Client: Which surface of the target, a DNA-binding protein, does this antibody Fv cover?

Target: MDSVMQQFSDWLKGTIKETLNKLLEIERDDGYNELMNATETCKFLGVDYSTFQKYRYSDDFPKELPAKRWSKRAIKKWLENQI

Starting design: VH: QVQLVQSGAEVKKPGSSVKVSCKASGYTFTRYDIHWVRQAPGQGLEWIGYILPAYDYTEYNQKFKDKATITADESTNTAYMELSSLRSEDTAVYYCAREGPGLAYWGQGTLVTVSS VL: DIQMTQSPSTLSASVGDRVTITCSASSSVKIVHWYQQKPGKAPKLLIYTTDDLQSGVPARFSGSGSGTEFTLTISSLQPDDFATYYCHQDFSLPETFGQGTKVEVK

Backbone model:
């Protein structure tokens, strides 16, 4: 029975998981949720609602998710492709 | 090139059900909402609800939540709306429409007539 | 629910007239869309996001407005424009249409 090996493996996995959680918290600390509604997305992009509606139907804009939500990560990636 | 083709007219008795189909072509079916809108004879337009096919996600006008069931089949690029417990006041033309922006593309409509 | 109230309900006009249809929302909706419908036909999108012309729609159609008050204008009515017109809001659920404005021959 490899209980000593299992104990070390579990400790290492826990330490890695804790480090990743801290990094994810830093990434989320820009004041925006990962899933944004239309109003939040407008504010994040710095555009009015009419302009947002034109963006969201272009072929390269991030896909709409359930309940009219958009991924912040996908929006950031889309913005990188615009510059 | 975007096209929505609906199933044919139906004549139904009160208390029965009907399932209207809306076959989509000319675009990526899973990327856009499909809406359903009804128009009773001589009346205006009423929004029923929509489906986002990629997730089987629906939203309904509360007025129709116990009347209509909206579904989609990605393998056939077809949306469906089932109306249950039909009454004479459910007699209307039922349209499917694709969003983007507004309701940009419409099916030809399906007349559902409910009579004894 | 946001009610969309169109004015007038019926409008008699002649070819060449300037036609203005208004749409009043019971609370702010940001933008509206406008549709034309002829008897026995599905509605056709004319204007989206308040003031943008759909592809293939003649330039005599225009839209304006904000908040709760929106207008559709036909600068010089043509024979093809006798139809019923609807405004539509999709900002708040449930989505709602105006009751319609029938434009008919004077």
């Amino acid at each position: 029975m490899d209980s000593v090996m299992q104990q070390f493996s579990d400790w290492l996995k826990g330490t890695i998981k804790e480090t990743l959680n801290k990094l994810l918290e830093i990434e989320r600390d820009d004041g925006y949720n990962e899933l944004m509604n239309a109003t939040e997305t407008c504010k994040f992009l710095g555009v009015d609602y009419s302009t947002f509606q034109k963006y969201r139907y272009s072929d390269d804009f991030p896909k709409e998710l359930p309940a009219k939500r958009w991924s912040k990560r996908a929006i950031k990636k889309w913005l990188e492709n615009q510059i | 090139q975007v096209q929505l083709v609906q199933s044919g007219a139906e004549v139904k008795k009160p208390g029965s059900s009907v399932k209207v189909s809306c076959k989509a072509s000319g675009y990526t079916f899973t990327r856009y909402d499909i809406h359903w809108v009804r128009q009773a004879p001589g009346q205006g337009l009423e929004w029923i609800g929509y489906i986002l096919p990629a997730y089987d996600y629906t939203e309904y006008n509360q007025k129709f939540k116990d009347k209509a069931t909206i579904t989609a089949d990605e393998s056939t690029n077809t949306a469906y709306m089932e109306l249950s417990s039909l009454r004479s006041e459910d007699t209307a033309v039922y349209y499917c429409a694709r969003e983007g922006p507004g309701l940009a593309y419409w099916g030809q409509g399906t007349l559902v007539t409910v009579s004894s | 629910d946001i009610q969309m109230t169109q004015s007038p309900s019926t409008l008699s006009a002649s070819v060449g007239d300037r036609v203005t249809i208004t749409c009043s929302a019971s609370s702010s909706v940001k933008i509206v869309h406008w549709y034309q419908q002829k008897p026995g036909k599905a509605p056709k999108l004319l204007i989206y996001t308040t003031d943008d012309l759909q592809s293939g729609v003649p330039a005599r159609f225009s839209g304006s407005g904000s908040g709760t008050e929106f207008t559709l204008t036909i600068s010089s009515l043509q024979p093809d424009d006798f139809a019923t017109y609807y405004c539509h809001q999709d900002f708040s659920l449930p989505e709602t249409f105006g009751q319609g404005t029938k434009v008919e021959v004077k």

Consultant: Mainly a helix carrying target Y49, K54, R56 and Y57, and the following loop through K68. The light chain meets the start of that helix, and the heavy chain covers its end and the loop. Numbering is sequential along each chain. All structures and binding effects here are a computer model's plausible guesses, not measurements.

Client: Should heavy-chain R31->I with light-chain D52->E be considered a gain-of-binding variant?

Consultant: No, it is predicted to be neutral. Isoleucine trades arginine's hydrogen bonds to the backbone of target S58 and F61 for packing against K63, while glutamate preserves the salt bridge to target K54. The starting design remains the incumbent.

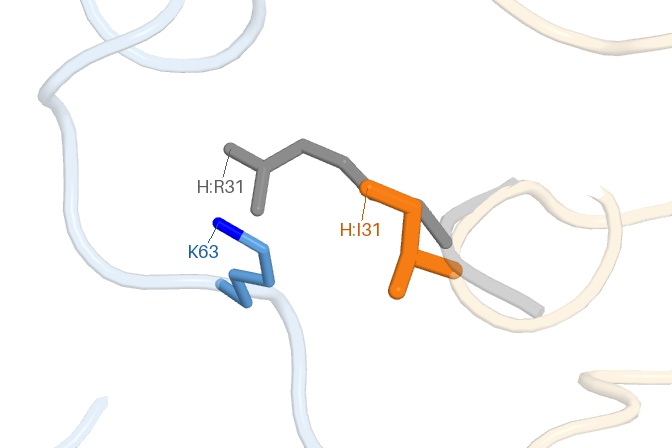
Heavy-chain R31->I near target K63, with the old binder laid onto the new pose, the old side chain gray, the new orange and target residues blue. Dashes in these pictures mark polar contacts in a single prediction; the discussion ignores those that don't recur across predictions.

Client: Is light-chain K30->E likely to make the binder stickier?

Consultant: Yes, it is predicted to be stickier, and becomes the incumbent. Both side chains rest against target Y49, and light-chain T49 gains contact with target S50. Negative charge may suit this lysine- and arginine-bearing surface, although no new salt bridge appears.

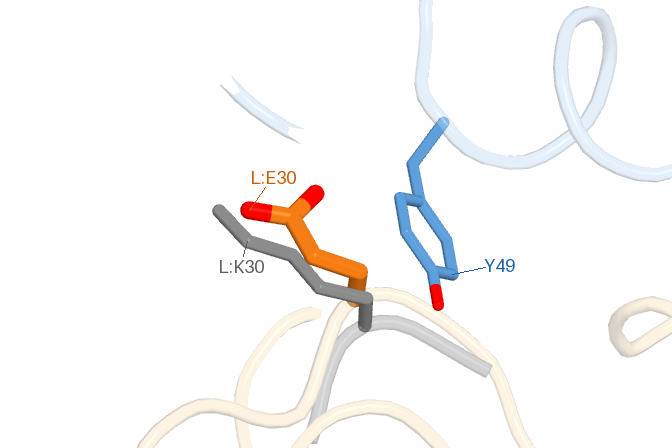
Light-chain K30->E beside target Y49.

Client: Does heavy-chain L52->N improve binding, or is it a liability?

Consultant: Neither; modelled binding holds steady, so the incumbent stays. Leucine's packing against target E64, L65 and P66 gives way to a hydrogen bond with the E64 backbone, apparently an even exchange.

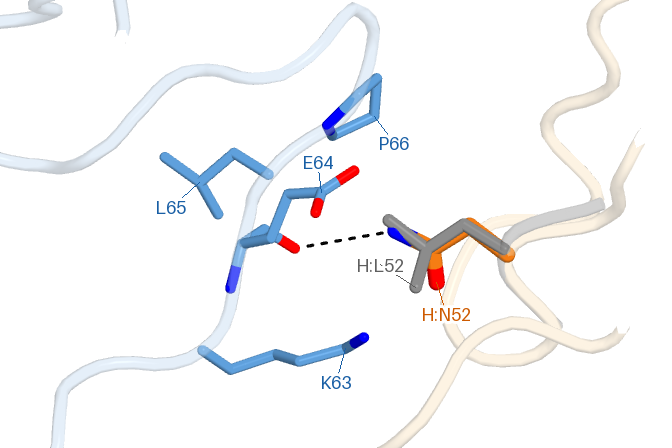
Heavy-chain L52->N beside target K63, E64, L65 and P66.

Client: True or false: a variant with heavy-chain L52->S, G100->M and P101->M binds about as well as the incumbent?

Consultant: False; predicted binding is far worse. In the incumbent, heavy-chain L52 lies against the target loop, while P101 contacts target Y57 and G100 grazes it. The variant cannot be placed reliably, so its contacts are unknown. Replacing both glycine and proline might reshape CDR-H3, but no substitution is isolated.

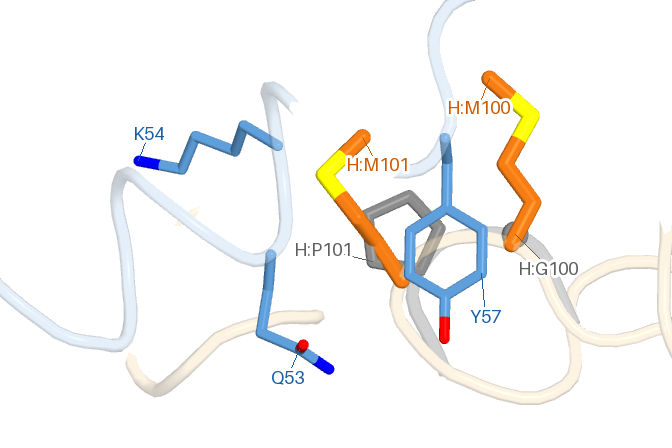
Heavy-chain G100->M and P101->M, laid onto the earlier pose, near target Q53, K54 and Y57.

Client: Are heavy-chain Y55->L and E59->Y with light-chain I31->M gain-of-affinity substitutions?

Consultant: No, together they sharply reduce computed affinity. Beforehand, heavy-chain Y55 hydrogen-bonds to target K63 and covers L65 and P66, heavy-chain E59 has no stable contact, and light-chain I31 sits against target Y49 and S50. No dependable pose emerges afterward, so disrupted packing is only a possible cause.

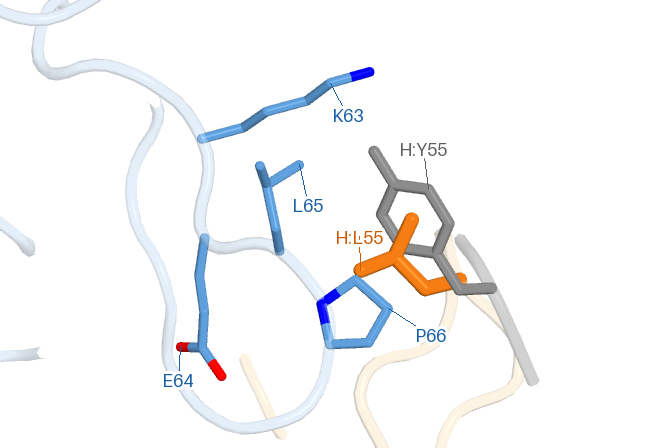
Heavy-chain Y55->L, laid onto the earlier pose, near target K63, E64, L65 and P66.

Client: Should heavy-chain Y32->R, L52->N and P101->L count as a gain-of-binding variant?

Consultant: Yes, it gains predicted binding, and all three enter the incumbent. Arginine keeps tyrosine's contact with target Y57, hydrogen-bonding to that residue's backbone instead of to target D59. Asparagine gives up the loop packing and only brushes target E64. Where proline meets just target Y57, leucine also reaches Q53 and K54. That broader nonpolar contact may help, but the credit belongs to the combination.

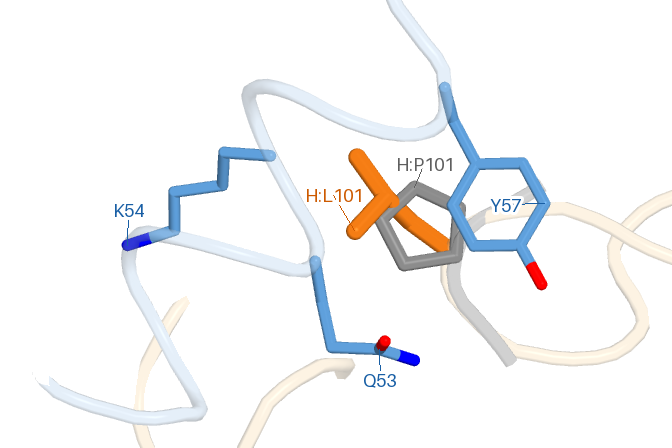
Heavy-chain P101->L beside target Q53, K54 and Y57.

Client: Is heavy-chain R32->K with light-chain I31->L likely to be stickier?

Consultant: No, it is expected to be less sticky. Lysine scarcely reaches target Y57, losing arginine's hydrogen bond, and heavy-chain R31 loses its bond to the target D59 backbone. Leucine retains isoleucine's contacts with target Y49 and S50, though either substitution could be responsible.

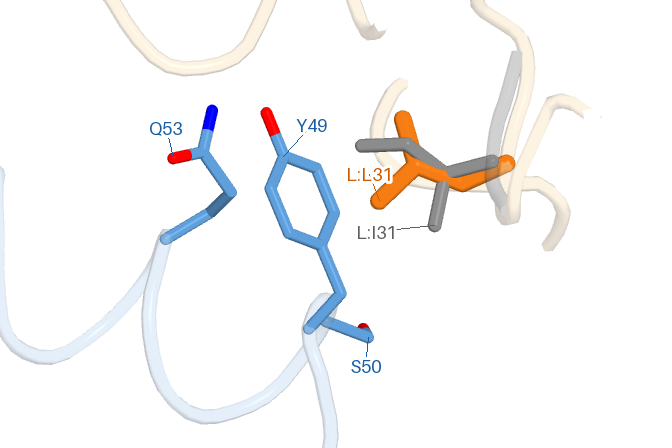
Light-chain I31->L beside target Y49, S50 and Q53.

Client: Does heavy-chain N52->R improve binding, or is it a liability?

Consultant: It's a large predicted liability. Unlike asparagine, which skims target E64, arginine packs and forms a salt bridge there, and hydrogen-bonds to the target L65 backbone. But it also brings positive charge near target R56. Repulsion or crowding may outweigh the added contacts.

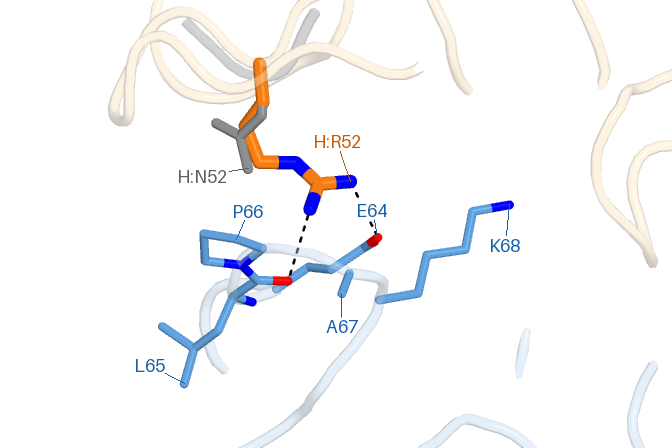
Heavy-chain N52->R beside target residues E64 through K68.

Client: Claim: the heavy-chain Y50->T and Y57->F variant and the incumbent bind about equally. True or false?

Consultant: True, as modelled, so neither is kept. Threonine loses tyrosine's packing against target K68, while phenylalanine still covers target P66 and A67. The hydroxyl of heavy-chain Y57 seems dispensable.

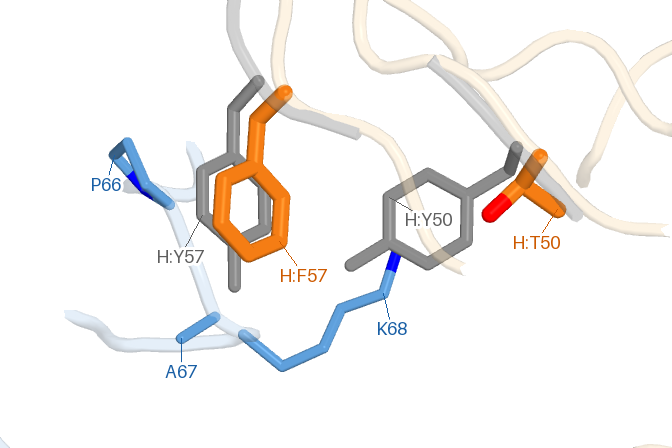
Heavy-chain Y50->T and Y57->F beside target P66, A67 and K68.

Client: Is light-chain E30->T a gain-of-affinity substitution?

Consultant: No, it reduces predicted affinity. Threonine touches target Y49 as glutamate does, so the contacts don't explain the drop. Losing the negative charge might.

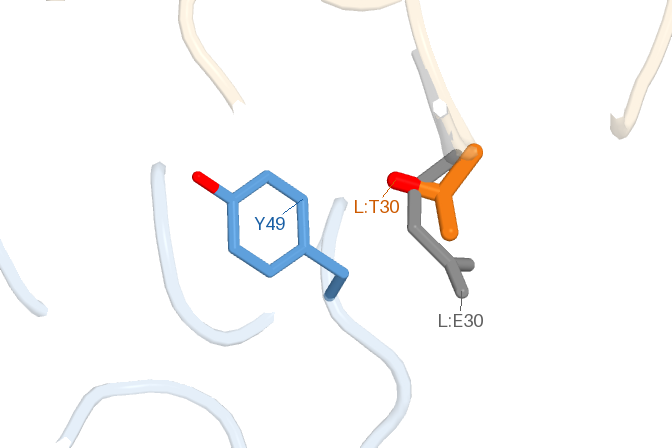
Light-chain E30->T beside target Y49.

Client: Should heavy-chain R32->L be considered a gain-of-binding variant?

Consultant: No, computed binding is about unchanged, and arginine stays. Leucine still leans on target Y57 without the backbone hydrogen bond, suggesting that packing can suffice here.

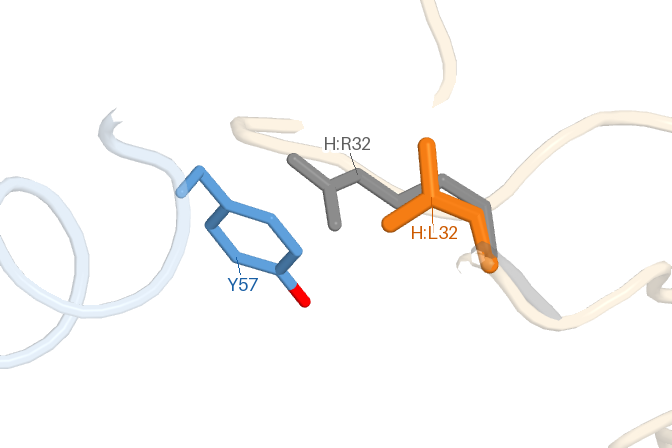
Heavy-chain R32->L near target Y57, with the old binder laid onto the new pose.

Client: Are heavy-chain R32->F and Y57->T with light-chain F91->W likely to make it stickier?

Consultant: No, the prediction is less sticky. Phenylalanine contacts target Y57 without arginine's hydrogen bond, threonine gives up the packing against target P66 and A67, and tryptophan keeps the contact with target Y49. Heavy-chain Y55 gains a backbone bond to target E64, while heavy-chain R31 loses one to target D59. Removing the ring at heavy-chain 57 is a plausible but unproven cause.

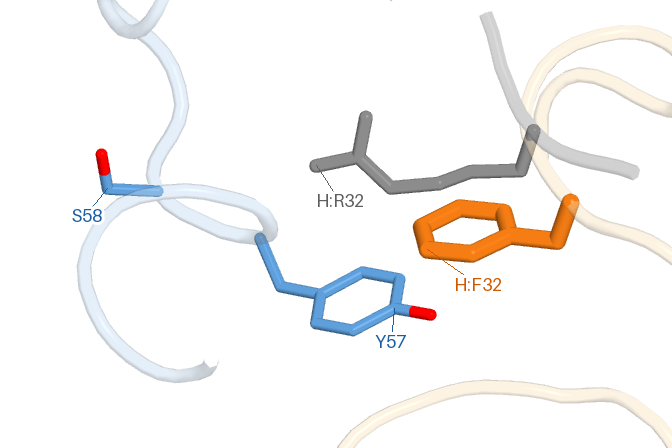
Heavy-chain R32->F beside target Y57 and S58.

Client: Does light-chain E30->I improve binding, or is it a liability?

Consultant: It's a predicted liability. Contact with target Y49 persists, though light-chain I31 loses touch with target S50. Lysine, threonine and isoleucine all trail glutamate, which suggests that charge matters at this position.

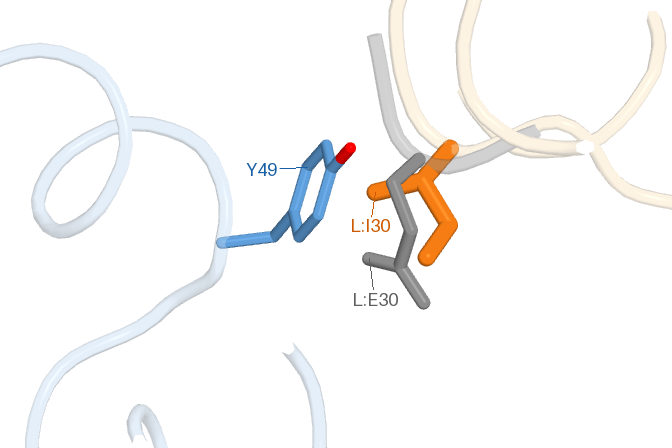
Light-chain E30->I beside target Y49.

Client: True or false: the light-chain L93->D and E95->W variant binds about as well as the incumbent?

Consultant: False; it is predicted to bind better, and becomes the incumbent. Neither position holds a lasting target contact before or after, so contacts don't explain the gain. An indirect effect on CDR-L3 shape or charge distribution is possible.

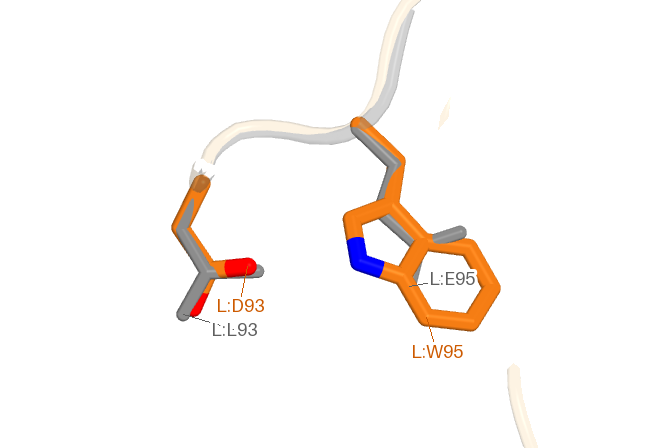
Light-chain L93->D and E95->W, with the old binder laid onto the new pose and no target residue close enough to draw.

Client: Are heavy-chain E99->D with light-chain I31->S and T49->D gain-of-affinity substitutions?

Consultant: No, they greatly reduce modelled affinity. The shorter heavy-chain D99 still engages target R56 and Y57 but loses its salt bridge to target K68, as does heavy-chain D33. Serine gives up isoleucine's packing against target Y49 and S50. Light-chain 49 goes from glancing contacts to a salt bridge with target K54, light-chain D93 pairs with target K68, and heavy-chain R31 bonds to the target S58 backbone. These additions apparently cannot offset the losses.

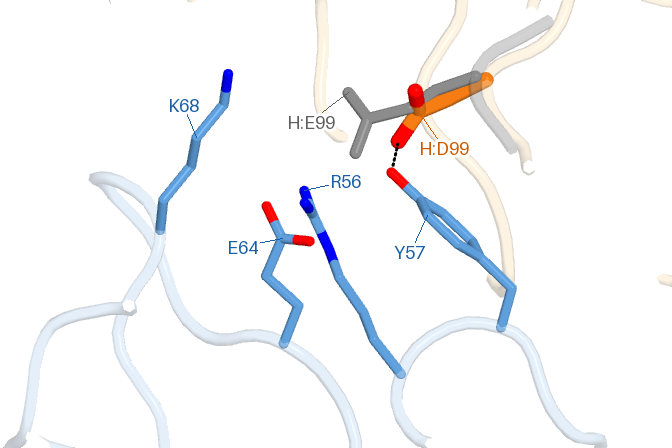
Heavy-chain E99->D beside target R56, Y57, E64 and K68.

Client: Which design comes out best overall?

Consultant: The one carrying heavy-chain Y32->R, L52->N and P101->L with light-chain K30->E, L93->D and E95->W. It is predicted to bind far better than the start, with moderate confidence in its interface.

Final design: VH: QVQLVQSGAEVKKPGSSVKVSCKASGYTFTRRDIHWVRQAPGQGLEWIGYINPAYDYTEYNQKFKDKATITADESTNTAYMELSSLRSEDTAVYYCAREGLGLAYWGQGTLVTVSS VL: DIQMTQSPSTLSASVGDRVTITCSASSSVEIVHWYQQKPGKAPKLLIYTTDDLQSGVPARFSGSGSGTEFTLTISSLQPDDFATYYCHQDFSDPWTFGQGTKVEVK

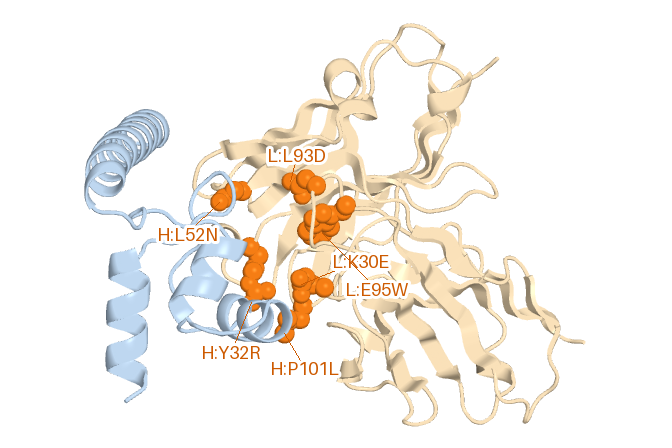
The whole final complex, with the target pale blue, the binder pale orange and side chains that differ from the start as orange spheres.

Client: What does this target want from a binder?

Consultant: The predictions favor acidic side chains that reach its basic ones: heavy-chain E99 for target R56 and K68, heavy-chain D33 for K68, and light-chain 52 for K54. Heavy-chain framework E74 also pairs with target K13. Glutamate is preferred at light-chain 30, as is the light-chain D93 and W95 pair, for reasons the contacts leave open.

They also favor broad packing. On the helix, that means heavy-chain L101 and arginine or leucine at heavy-chain 32 against target Y57, plus light-chain I31 and F91 against target Y49. On the loop, it means aromatic rings at heavy-chain 55 and 57 around target P66.

They disfavor arginine at heavy-chain 52. More tentatively, since these changes come only in combinations, they argue against methionines at heavy-chain 100 and 101, removing those two rings, shortening heavy-chain E99, or replacing light-chain I31.